# A small helical binder against a PilZ domain-containing protein

A methionine, long, flexible and greasy, sat in a loop near the start of our target's chain, with the binder's last helix lying against it. The target was a PilZ domain-containing protein from Echinimonadaceae, possibly just one domain of it, and the binder was a four-helix miniprotein of 63 residues.

The target sequence: MITQGERRNFIRMSVDTPIRVKRLDSGDTISGTCQNLSATGLAVILSEPLKMGEEVEVFIDSTGDNIRPLEATATVLRMDPIEQDQYDVGFEITGYK

The starting design: SRAREELLDAVDAAGILLEPEVFEELMRMARRGELTAERFRKAVPGDTKMLRQVVEYIERANQ

Computed backbone of the complex, before any changes:
Amino acid sequence: MITQGERRNFIRMSVDTPIRVKRLDSGDTISGTCQNLSATGLAVILSEPLKMGEEVEVFIDSTGDNIRPLEATATVLRMDPIEQDQYDVGFEITGYK
Amino acid sequence: SRAREELLDAVDAAGILLEPEVFEELMRMARRGELTAERFRKAVPGDTKMLRQVVEYIERANQ
């Protein structure tokens, strides 16, 4: 049986799916696109920036049978401006609901 | 093998969006070398970018 604690994930699944990001400090929600994900992280394009180290909740709705919605807590590890109103944000997932 | 390890990682990554029982079944099959594209599509019907990528990893691991 493989546990998650000792595996480093080298594979990121390209998903290109809507995601909502809720800032824990304000409760504000930002809509965006999750470009890819792994068991431990997300790469997301947002219309607004976040702070390095900021804690958020992330939500991805179900897209079909046997697919569950993602609800998780995460921390910002990387924030790269791409252009006006477009930011490439890397998250580390810190907990699943 | 490298292809098998990549399949396990791909199933693990996809698993954050899969029902737990389905994820456990897929992972069990993958660890045993028993996961086929037919079995995957039966367990997770649909046609998304993520699902197509998992099938690609399955096919590489079974070559």
């Amino acid at each position: 049986m493989i546990t998650q604690g000792e595996r480093r994930n080298f594979i990121r699944m390209s998903v290109d799916t809507p995601i909502r990001v809720k800032r824990l400090d304000s409760g504000d929600t930002i809509s965006g696109t999750c470009q890819n994900l792994s068991a431990t992280g997300l790469a997301v394009i947002l219309s607004e920036p976040l702070k390095m180290g900021e804690e958020v909740e992330v939500f991805i709705d179900s897209t079909g049978d046997n697919i569950r919605p993602l609800e998780a807590t995460a921390t910002v590890l990387r924030m790269d401006p791409i252009e006006q109103d477009q930011y490439d944000v890397g998250f580390e997932i810190t907990g699943y609901k | 093998s490298r292809a098998r390890e990549e399949l396990l990682d791909a199933v693990d990554a996809a698993g954050i969006l899969l029902e737990p029982e389905v994820f456990e079944e897929l992972m069990r099959m993958a660890r045993r070398g028993e996961l086929t594209a037919e079995r995957f599509r039966k367990a997770v019907p649909g046609d998304t970018k993520m699902l197509r990528q998992v099938v690609e990893y399955i096919e590489r691991a079974n070559q």

Every structure here was computed, and every verdict on binding was a prediction drawn from a modelled interface, never a measurement.

At the outset, the binder's first helix lay along the target's Ile11, Ser38 and Leu37, and the loop after it paired backbones with the target's Asn66. The fourth helix covered the target's Met13, Ser14 and Val15. Each mutant carried one substitution in the running best, initially the starting design, and replaced it only if computed binding went up.

## The binder's loops and second helix

We begin with P45N. The binder's Pro45, in the loop after the third helix, rested against the target's Asp65. Computed binding went down. The mutant could not be placed on the target with confidence, so its contacts were unknown. Proline restricts the backbone, and asparagine may have loosened the loop.

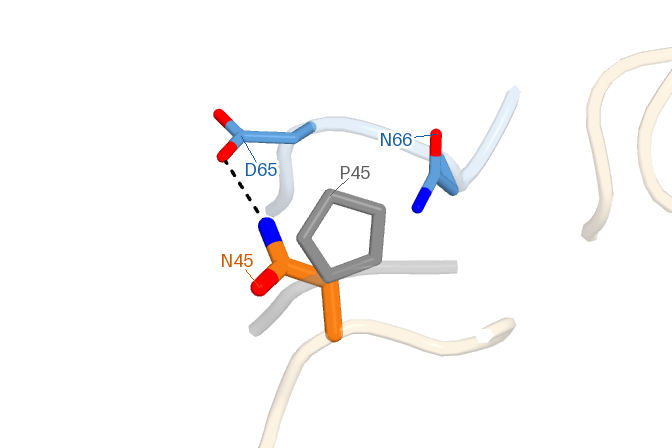
P45N near the target's Asp65 and Asn66, with the old side chain gray, the new one orange and target residues blue. Only one of the repeated predictions is pictured each time, with dashes for its possible hydrogen bonds; the discussion ignores those that don't recur across predictions.

R31W changed an arginine in the binder's second helix that only grazed the target's Met1. The modelled interaction became much weaker, and no reliable binding geometry emerged. So faint a contact did not explain so large a loss.

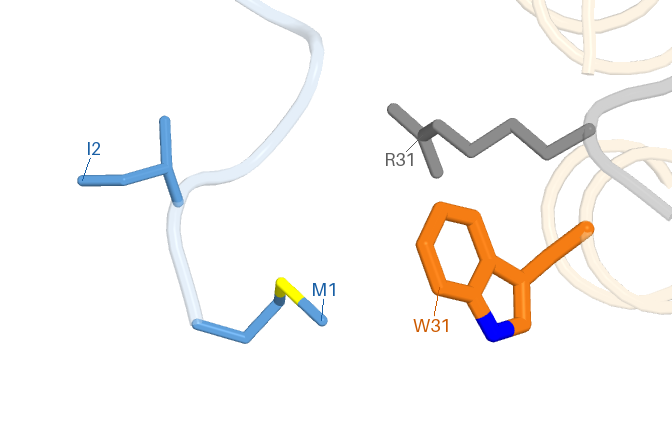
R31W beside the target's Met1 and Ile2.

Just past the first helix, L18S replaced a binder leucine whose backbone hydrogen-bonded to the target's Arg68. Computed binding fell, and the mutant's placement was uncertain. Serine could offer the same backbone bond, so perhaps the leucine side chain had been holding the loop in position to make it.

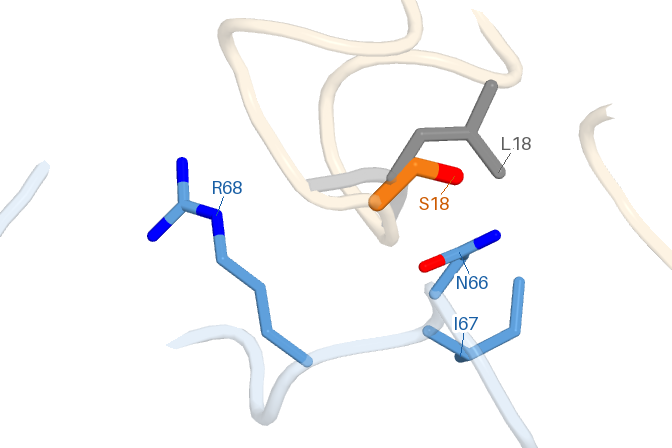
L18S with the target's Asn66, Ile67 and Arg68.

## Beside the target's Tyr96 and Ile67

I16L sat near the end of the first helix, where the binder's Ile16 lay against the target's Leu37, Ala39 and Tyr96. The modelled interaction got stronger, and this mutant became the running best. Leucine kept those neighbours and reached the target's Ile93. The binder's Asp12 also met the target's Ala39, although the binder's Asp9 lost its salt bridge to the target's Arg7. Moving the side chain's branch one carbon away from the backbone probably suited both the helix and this patch.

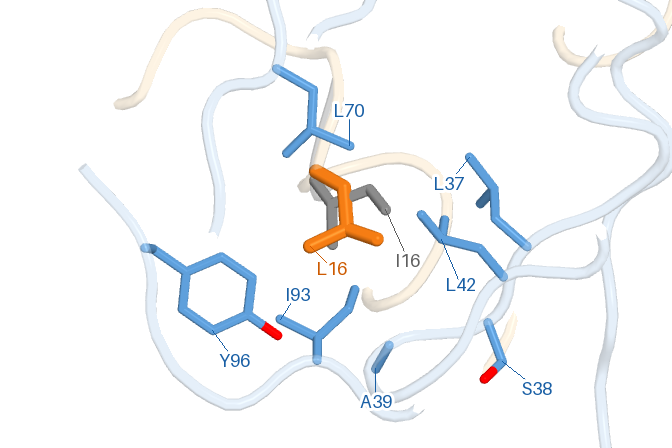
I16L among the target's Leu37, Ala39, Ile93 and Tyr96.

In the fourth helix, L51I made the reverse swap, at a binder leucine that just brushed the target's Ile67. Here computed binding went down. Isoleucine found no lasting contact with the target, and the binder's Asp12 left the target's Ala39. A branch next to the backbone is less comfortable in a helix and may have disturbed the binder's own packing.

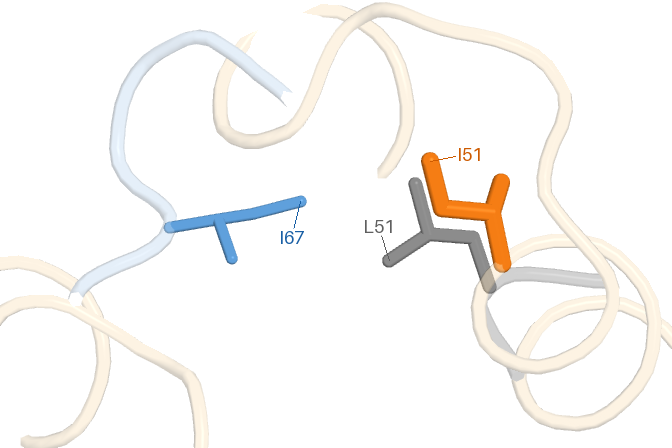
L51I near the target's Ile67.

L16N put a polar amide where the binder's Leu16 touched the target's Leu37, Ala39, Ile93 and Tyr96. Computed binding stayed about level, and the running best kept leucine. Asparagine hydrogen-bonded to the target's Tyr96 and to the backbone of its Ser38 and Ala39. Those bonds apparently made up for the lost packing. Asparagine and leucine branch at the same carbon, so shape may have mattered more here than greasiness.

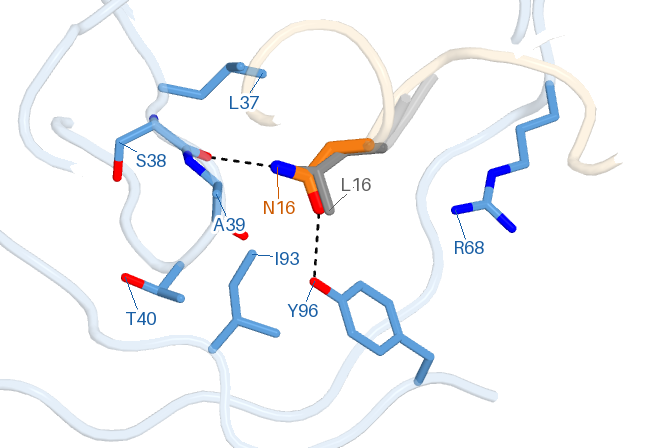
L16N with the target's Ser38, Ala39 and Tyr96.

## Along the fourth helix

Next came Q53E. The binder's Gln53 lay against the target's Met13 and Ser14 and hydrogen-bonded to that serine's backbone. The modelled interaction weakened. Yet glutamate kept those contacts and added a further hydrogen bond to the serine, while the binder's Asp12 lost touch with the target's Ala39. The charge may have been the cost, since a carboxylate is hard to strip of water and cannot donate a hydrogen bond as an amide can.

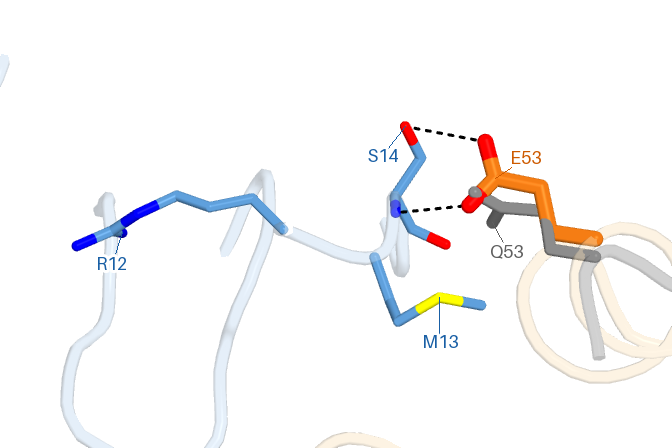
Q53E against the target's Arg12, Met13 and Ser14.

Its neighbour was the site of V54K, where the binder's Val54 pressed on the target's Met13. Computed binding dropped sharply, and the mutant had no dependable position on the target. A long, charged lysine was probably a poor substitute for a compact hydrophobic group beside the methionine.

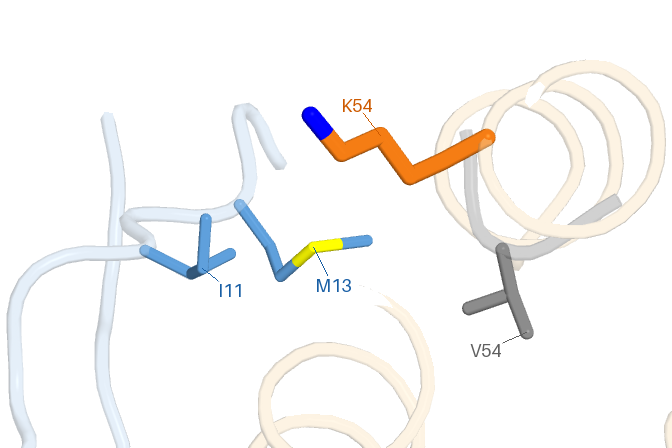
V54K, laid onto the earlier design's pose, with the target's Ile11 and Met13.

K49P replaced a binder lysine that formed a salt bridge with the target's Asp16 and both touched and hydrogen-bonded to its Ser14. The result was a weaker modelled interaction. Proline only skimmed the serine, and the contact between the binder's Asp12 and the target's Ala39 disappeared. Losing the charge pair was a likely cause, though proline could also have altered the start of the helix.

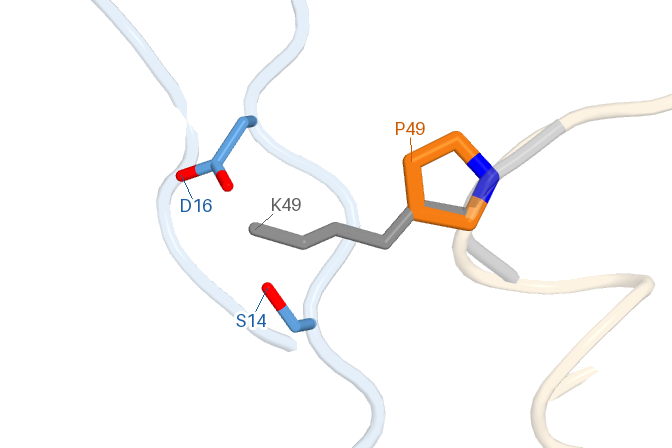
K49P beside the target's Ser14 and Asp16.

## Along the first helix

Now consider L17Y. The binder's Leu17 nestled among the target's Leu37, Ile60 and Leu70, and paired its backbone with that of the target's Arg68. Computed binding went down a long way, leaving no trustworthy arrangement to inspect. An aromatic ring was probably too bulky and rigid for this aliphatic pocket.

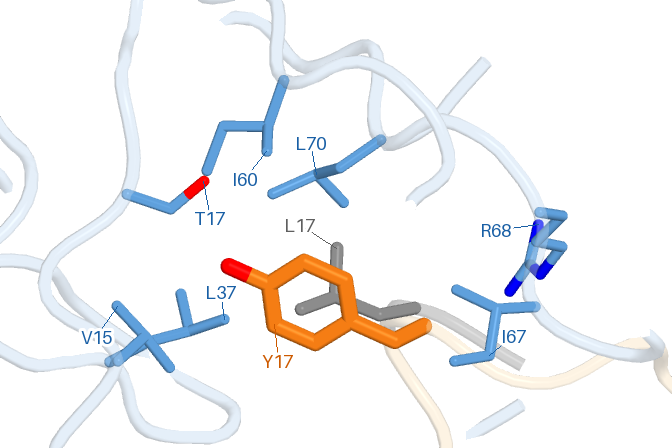
L17Y with the target's Leu37, Ile60, Arg68 and Leu70.

Near the other end of the helix, E5M replaced a binder glutamate in only fleeting contact with the target's Arg8. The modelled interaction was essentially unchanged, and glutamate stayed. Methionine made no persistent contact, which suggested that this position had little to gain from a hydrophobic side chain.

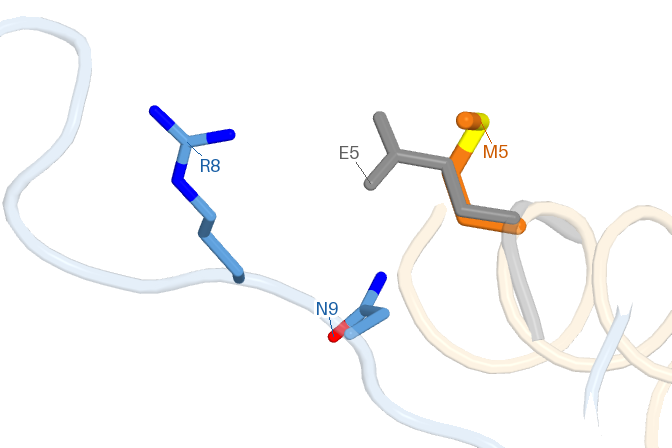
E5M near the target's Arg8 and Asn9.

One turn along was D9Y, at a binder aspartate that leaned on the target's Ile11. Computed binding declined. Tyrosine spread across the target's Arg7, Asn9 and Ile11 and hydrogen-bonded to the backbone of its Arg8, but the binder's Met50 came away from the target's Met13. The ring may have gained contacts at the edge by displacing a more central one, and it also removed a negative charge beside the target's arginines.

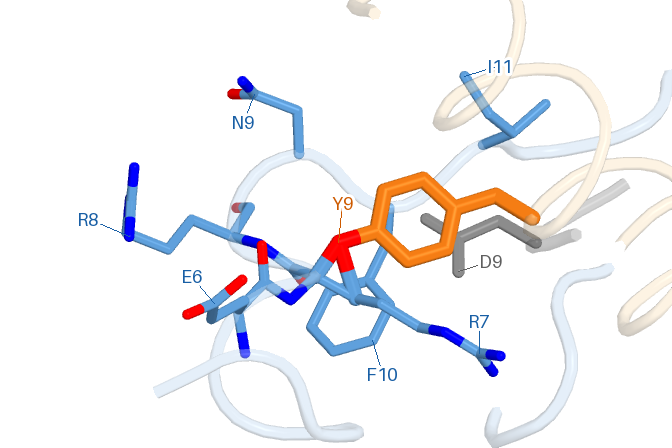
D9Y along the target's Arg7, Arg8, Asn9 and Ile11.

Another turn brought us to A13V, where the binder's Ala13 touched the target's Met13 and Ser38. Computed binding went up greatly, and valine joined Leu16 in the running best. It kept both neighbours and added the target's Ile11, Leu37 and Ala39. The binder's Glu5 and Asp9 formed salt bridges with the target's Arg7, and that aspartate's backbone bonded to the target's Asn9, while the binder's Asp12 left the target's Ala39. Valine seemed to fill a small hollow and seat the helix more snugly.

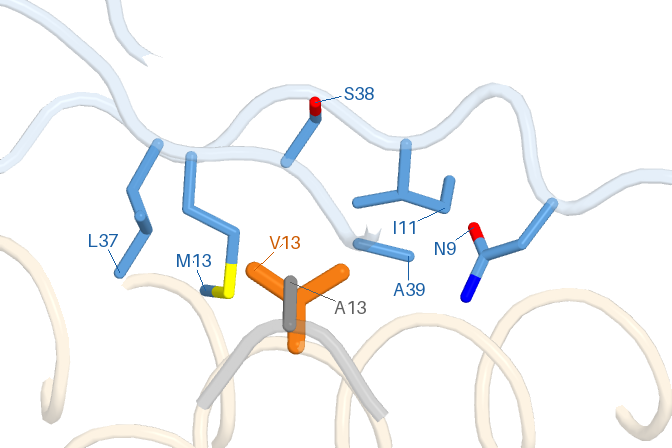
A13V among the target's Ile11, Met13, Leu37, Ser38 and Ala39.

## Around the target's Val15, Met13 and Leu37

D47F lay in the loop before the fourth helix, where the binder's Asp47 had no regular partner on the target. The modelled interaction strengthened, and phenylalanine was carried forward. Its ring settled on the target's Val15 and Ile67, which the binder's Met50 and Val44 respectively gave up, and the binder's Pro45 left the target's Asp65. Meanwhile the binder's Met50 paired backbones with the target's Ser14, its Gln53 bonded to the backbone of the target's Arg12, and its Glu19 met the target's Arg68. One nonpolar ring spanning two target loops probably steadied this side of the interface.

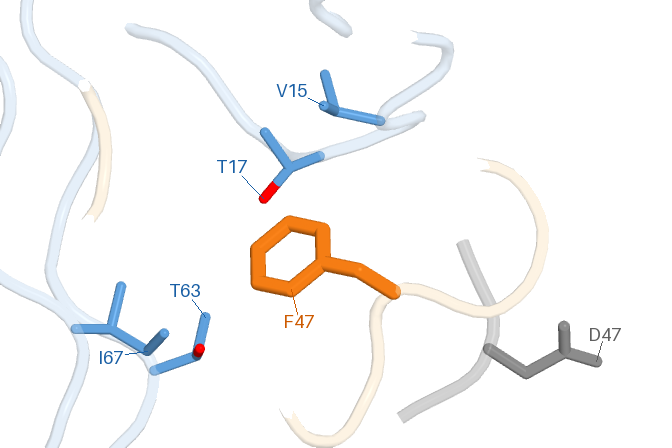
D47F, with the old binder laid onto the new pose, beside the target's Val15, Thr63 and Ile67.

V13F enlarged the binder's Val13, which by then rested on the target's Met13, Leu37 and Ser38. Computed binding fell steeply, and the complex could no longer be modelled with confidence. A hollow that accommodated valine most likely had no room for a ring.

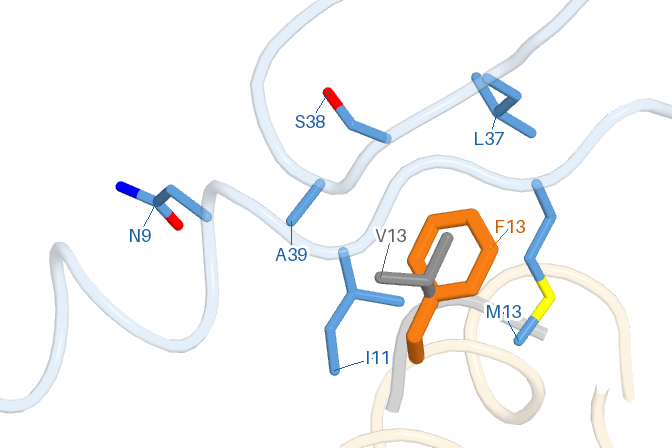
V13F with the target's Met13, Leu37 and Ser38.

With L17F we returned to the binder's Leu17, still against the target's Leu37, Ile60 and Leu70 and still backbone-paired with its Arg68. The modelled interaction was far weaker. Phenylalanine kept all those partners, but its surroundings shifted. The binder's Leu16 left the target's Leu37, its Glu19 left the target's Arg68, and its Met50 lost the backbone bond to the target's Ser14. The binder's Pro45 and Gln53 regained packing on the target's Asp65 and Ser14, evidently without compensating. Since tyrosine had also fared badly, the likely problem was the ring itself, with or without a hydroxyl.

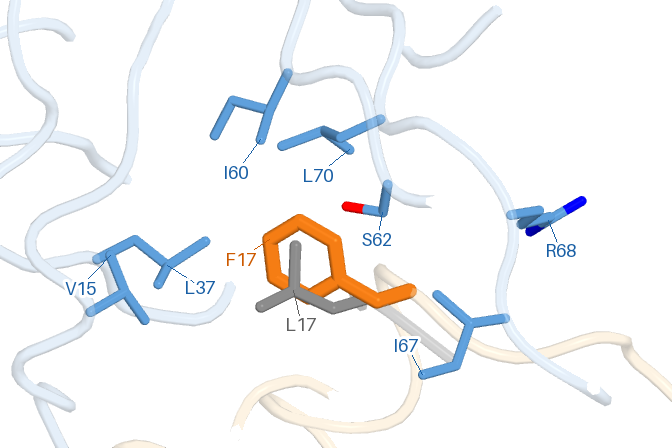
L17F among the target's Leu37, Ile60, Arg68 and Leu70.

Q53E then came up in the newer background, where the binder's Gln53 touched the target's Met13 and hydrogen-bonded to the backbone of its Arg12 and Ser14. Computed binding went down heavily. Glutamate held the methionine and made the same serine contacts as before, but lacked the bond to the arginine's backbone. The binder's Asp9 also slipped off the target's Ile11, and its Phe47 off the target's Val15. The amide was now bridging two backbone sites, which may explain why replacing it cost more this time.

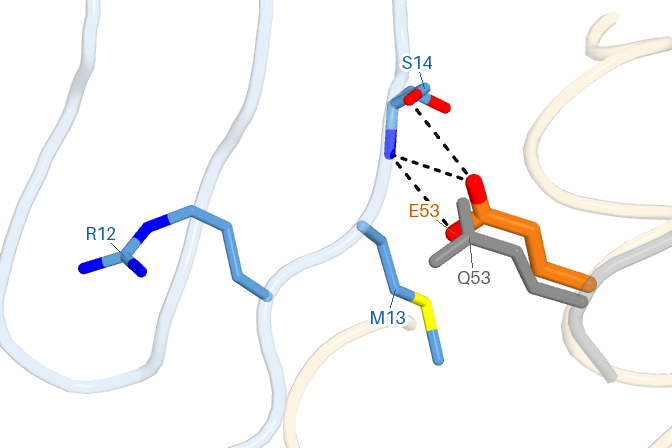
Q53E in the newer background, with the target's Arg12, Met13 and Ser14.

V13L added a single carbon to the binder's Val13, amid the target's Met13, Leu37 and Ser38. The modelled interaction got much weaker. Leucine kept these contacts and reached the target's Ile11, but the binder's Asp9, Leu16 and Gln53 lost their packing on the target's Asn9, Leu37 and Met13, respectively. It probably propped the partners apart. Alanine seemed too small here, and both leucine and phenylalanine too large.

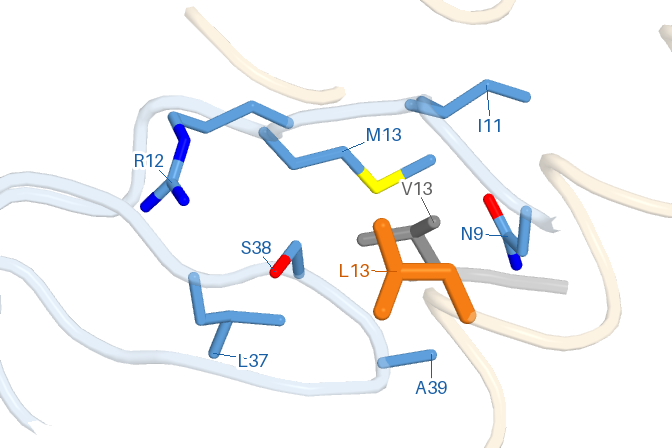
V13L among the target's Ile11, Met13, Leu37 and Ser38.

F47H exchanged one ring for another where the binder's Phe47 covered the target's Val15 and Ile67. A large drop in computed binding followed. Histidine stayed on the isoleucine and hydrogen-bonded to the target's Thr63, but let go of the valine, and the binder's Gln53 lost its bond to the backbone of the target's Arg12. Like the original aspartate, it was probably too polar and too small to cover both hydrophobic residues.

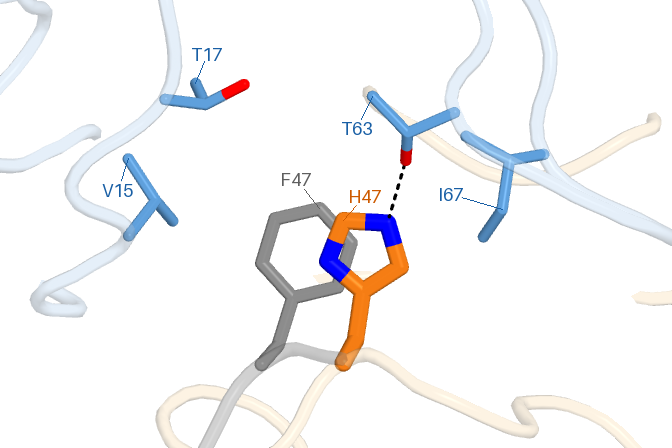
F47H with the target's Val15, Thr63 and Ile67.

## What this target wants

The best design overall was A13V/I16L/D47F, with a confidently modelled interface and computed binding far above that of the start.

Its sequence: SRAREELLDAVDVAGLLLEPEVFEELMRMARRGELTAERFRKAVPGFTKMLRQVVEYIERANQ

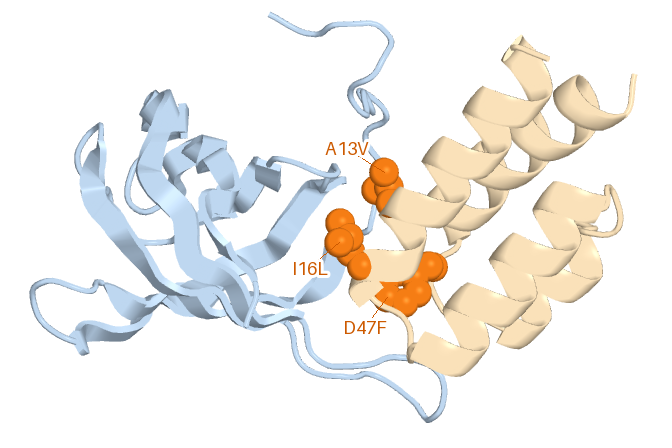
The whole final complex, with the target pale blue, the binder pale orange and the side chains that differ from the start as orange spheres.

The predictions favored a closely fitted hydrophobic centre. Binder position 13 did best with valine against the target's Met13, Leu37 and Ser38, and position 17 with leucine against the target's Leu37, Ile60 and Leu70. Phenylalanine at binder position 47 covered the target's Val15 and Ile67, while the binder's Met50, Val54 and Tyr57 gathered around the target's Met13. Binder position 16, beside the target's Tyr96, accepted either leucine or a hydrogen-bonding asparagine.

Around that centre, the predictions favored specific polar partners: the binder's Asp9 for the target's Arg7, its Lys49 for the target's Asp16, and its neutral Gln53 for the backbone of the target's Arg12 and Ser14. The binder's Leu17 and Glu19 paired backbones with the target's Arg68 and Asn66. Pro45, Leu18, Arg31 and Leu51 in the binder were also better left alone than changed as they were here, despite little direct side-chain contact.

The things to avoid, by these predictions, were side chains larger than valine at binder position 13, aromatic rings at 17, polar groups at 47, and glutamate at 53 or lysine at 54. An extra hydrogen bond or a wider footprint often came with weaker computed binding when the neighbouring contacts were lost to make it.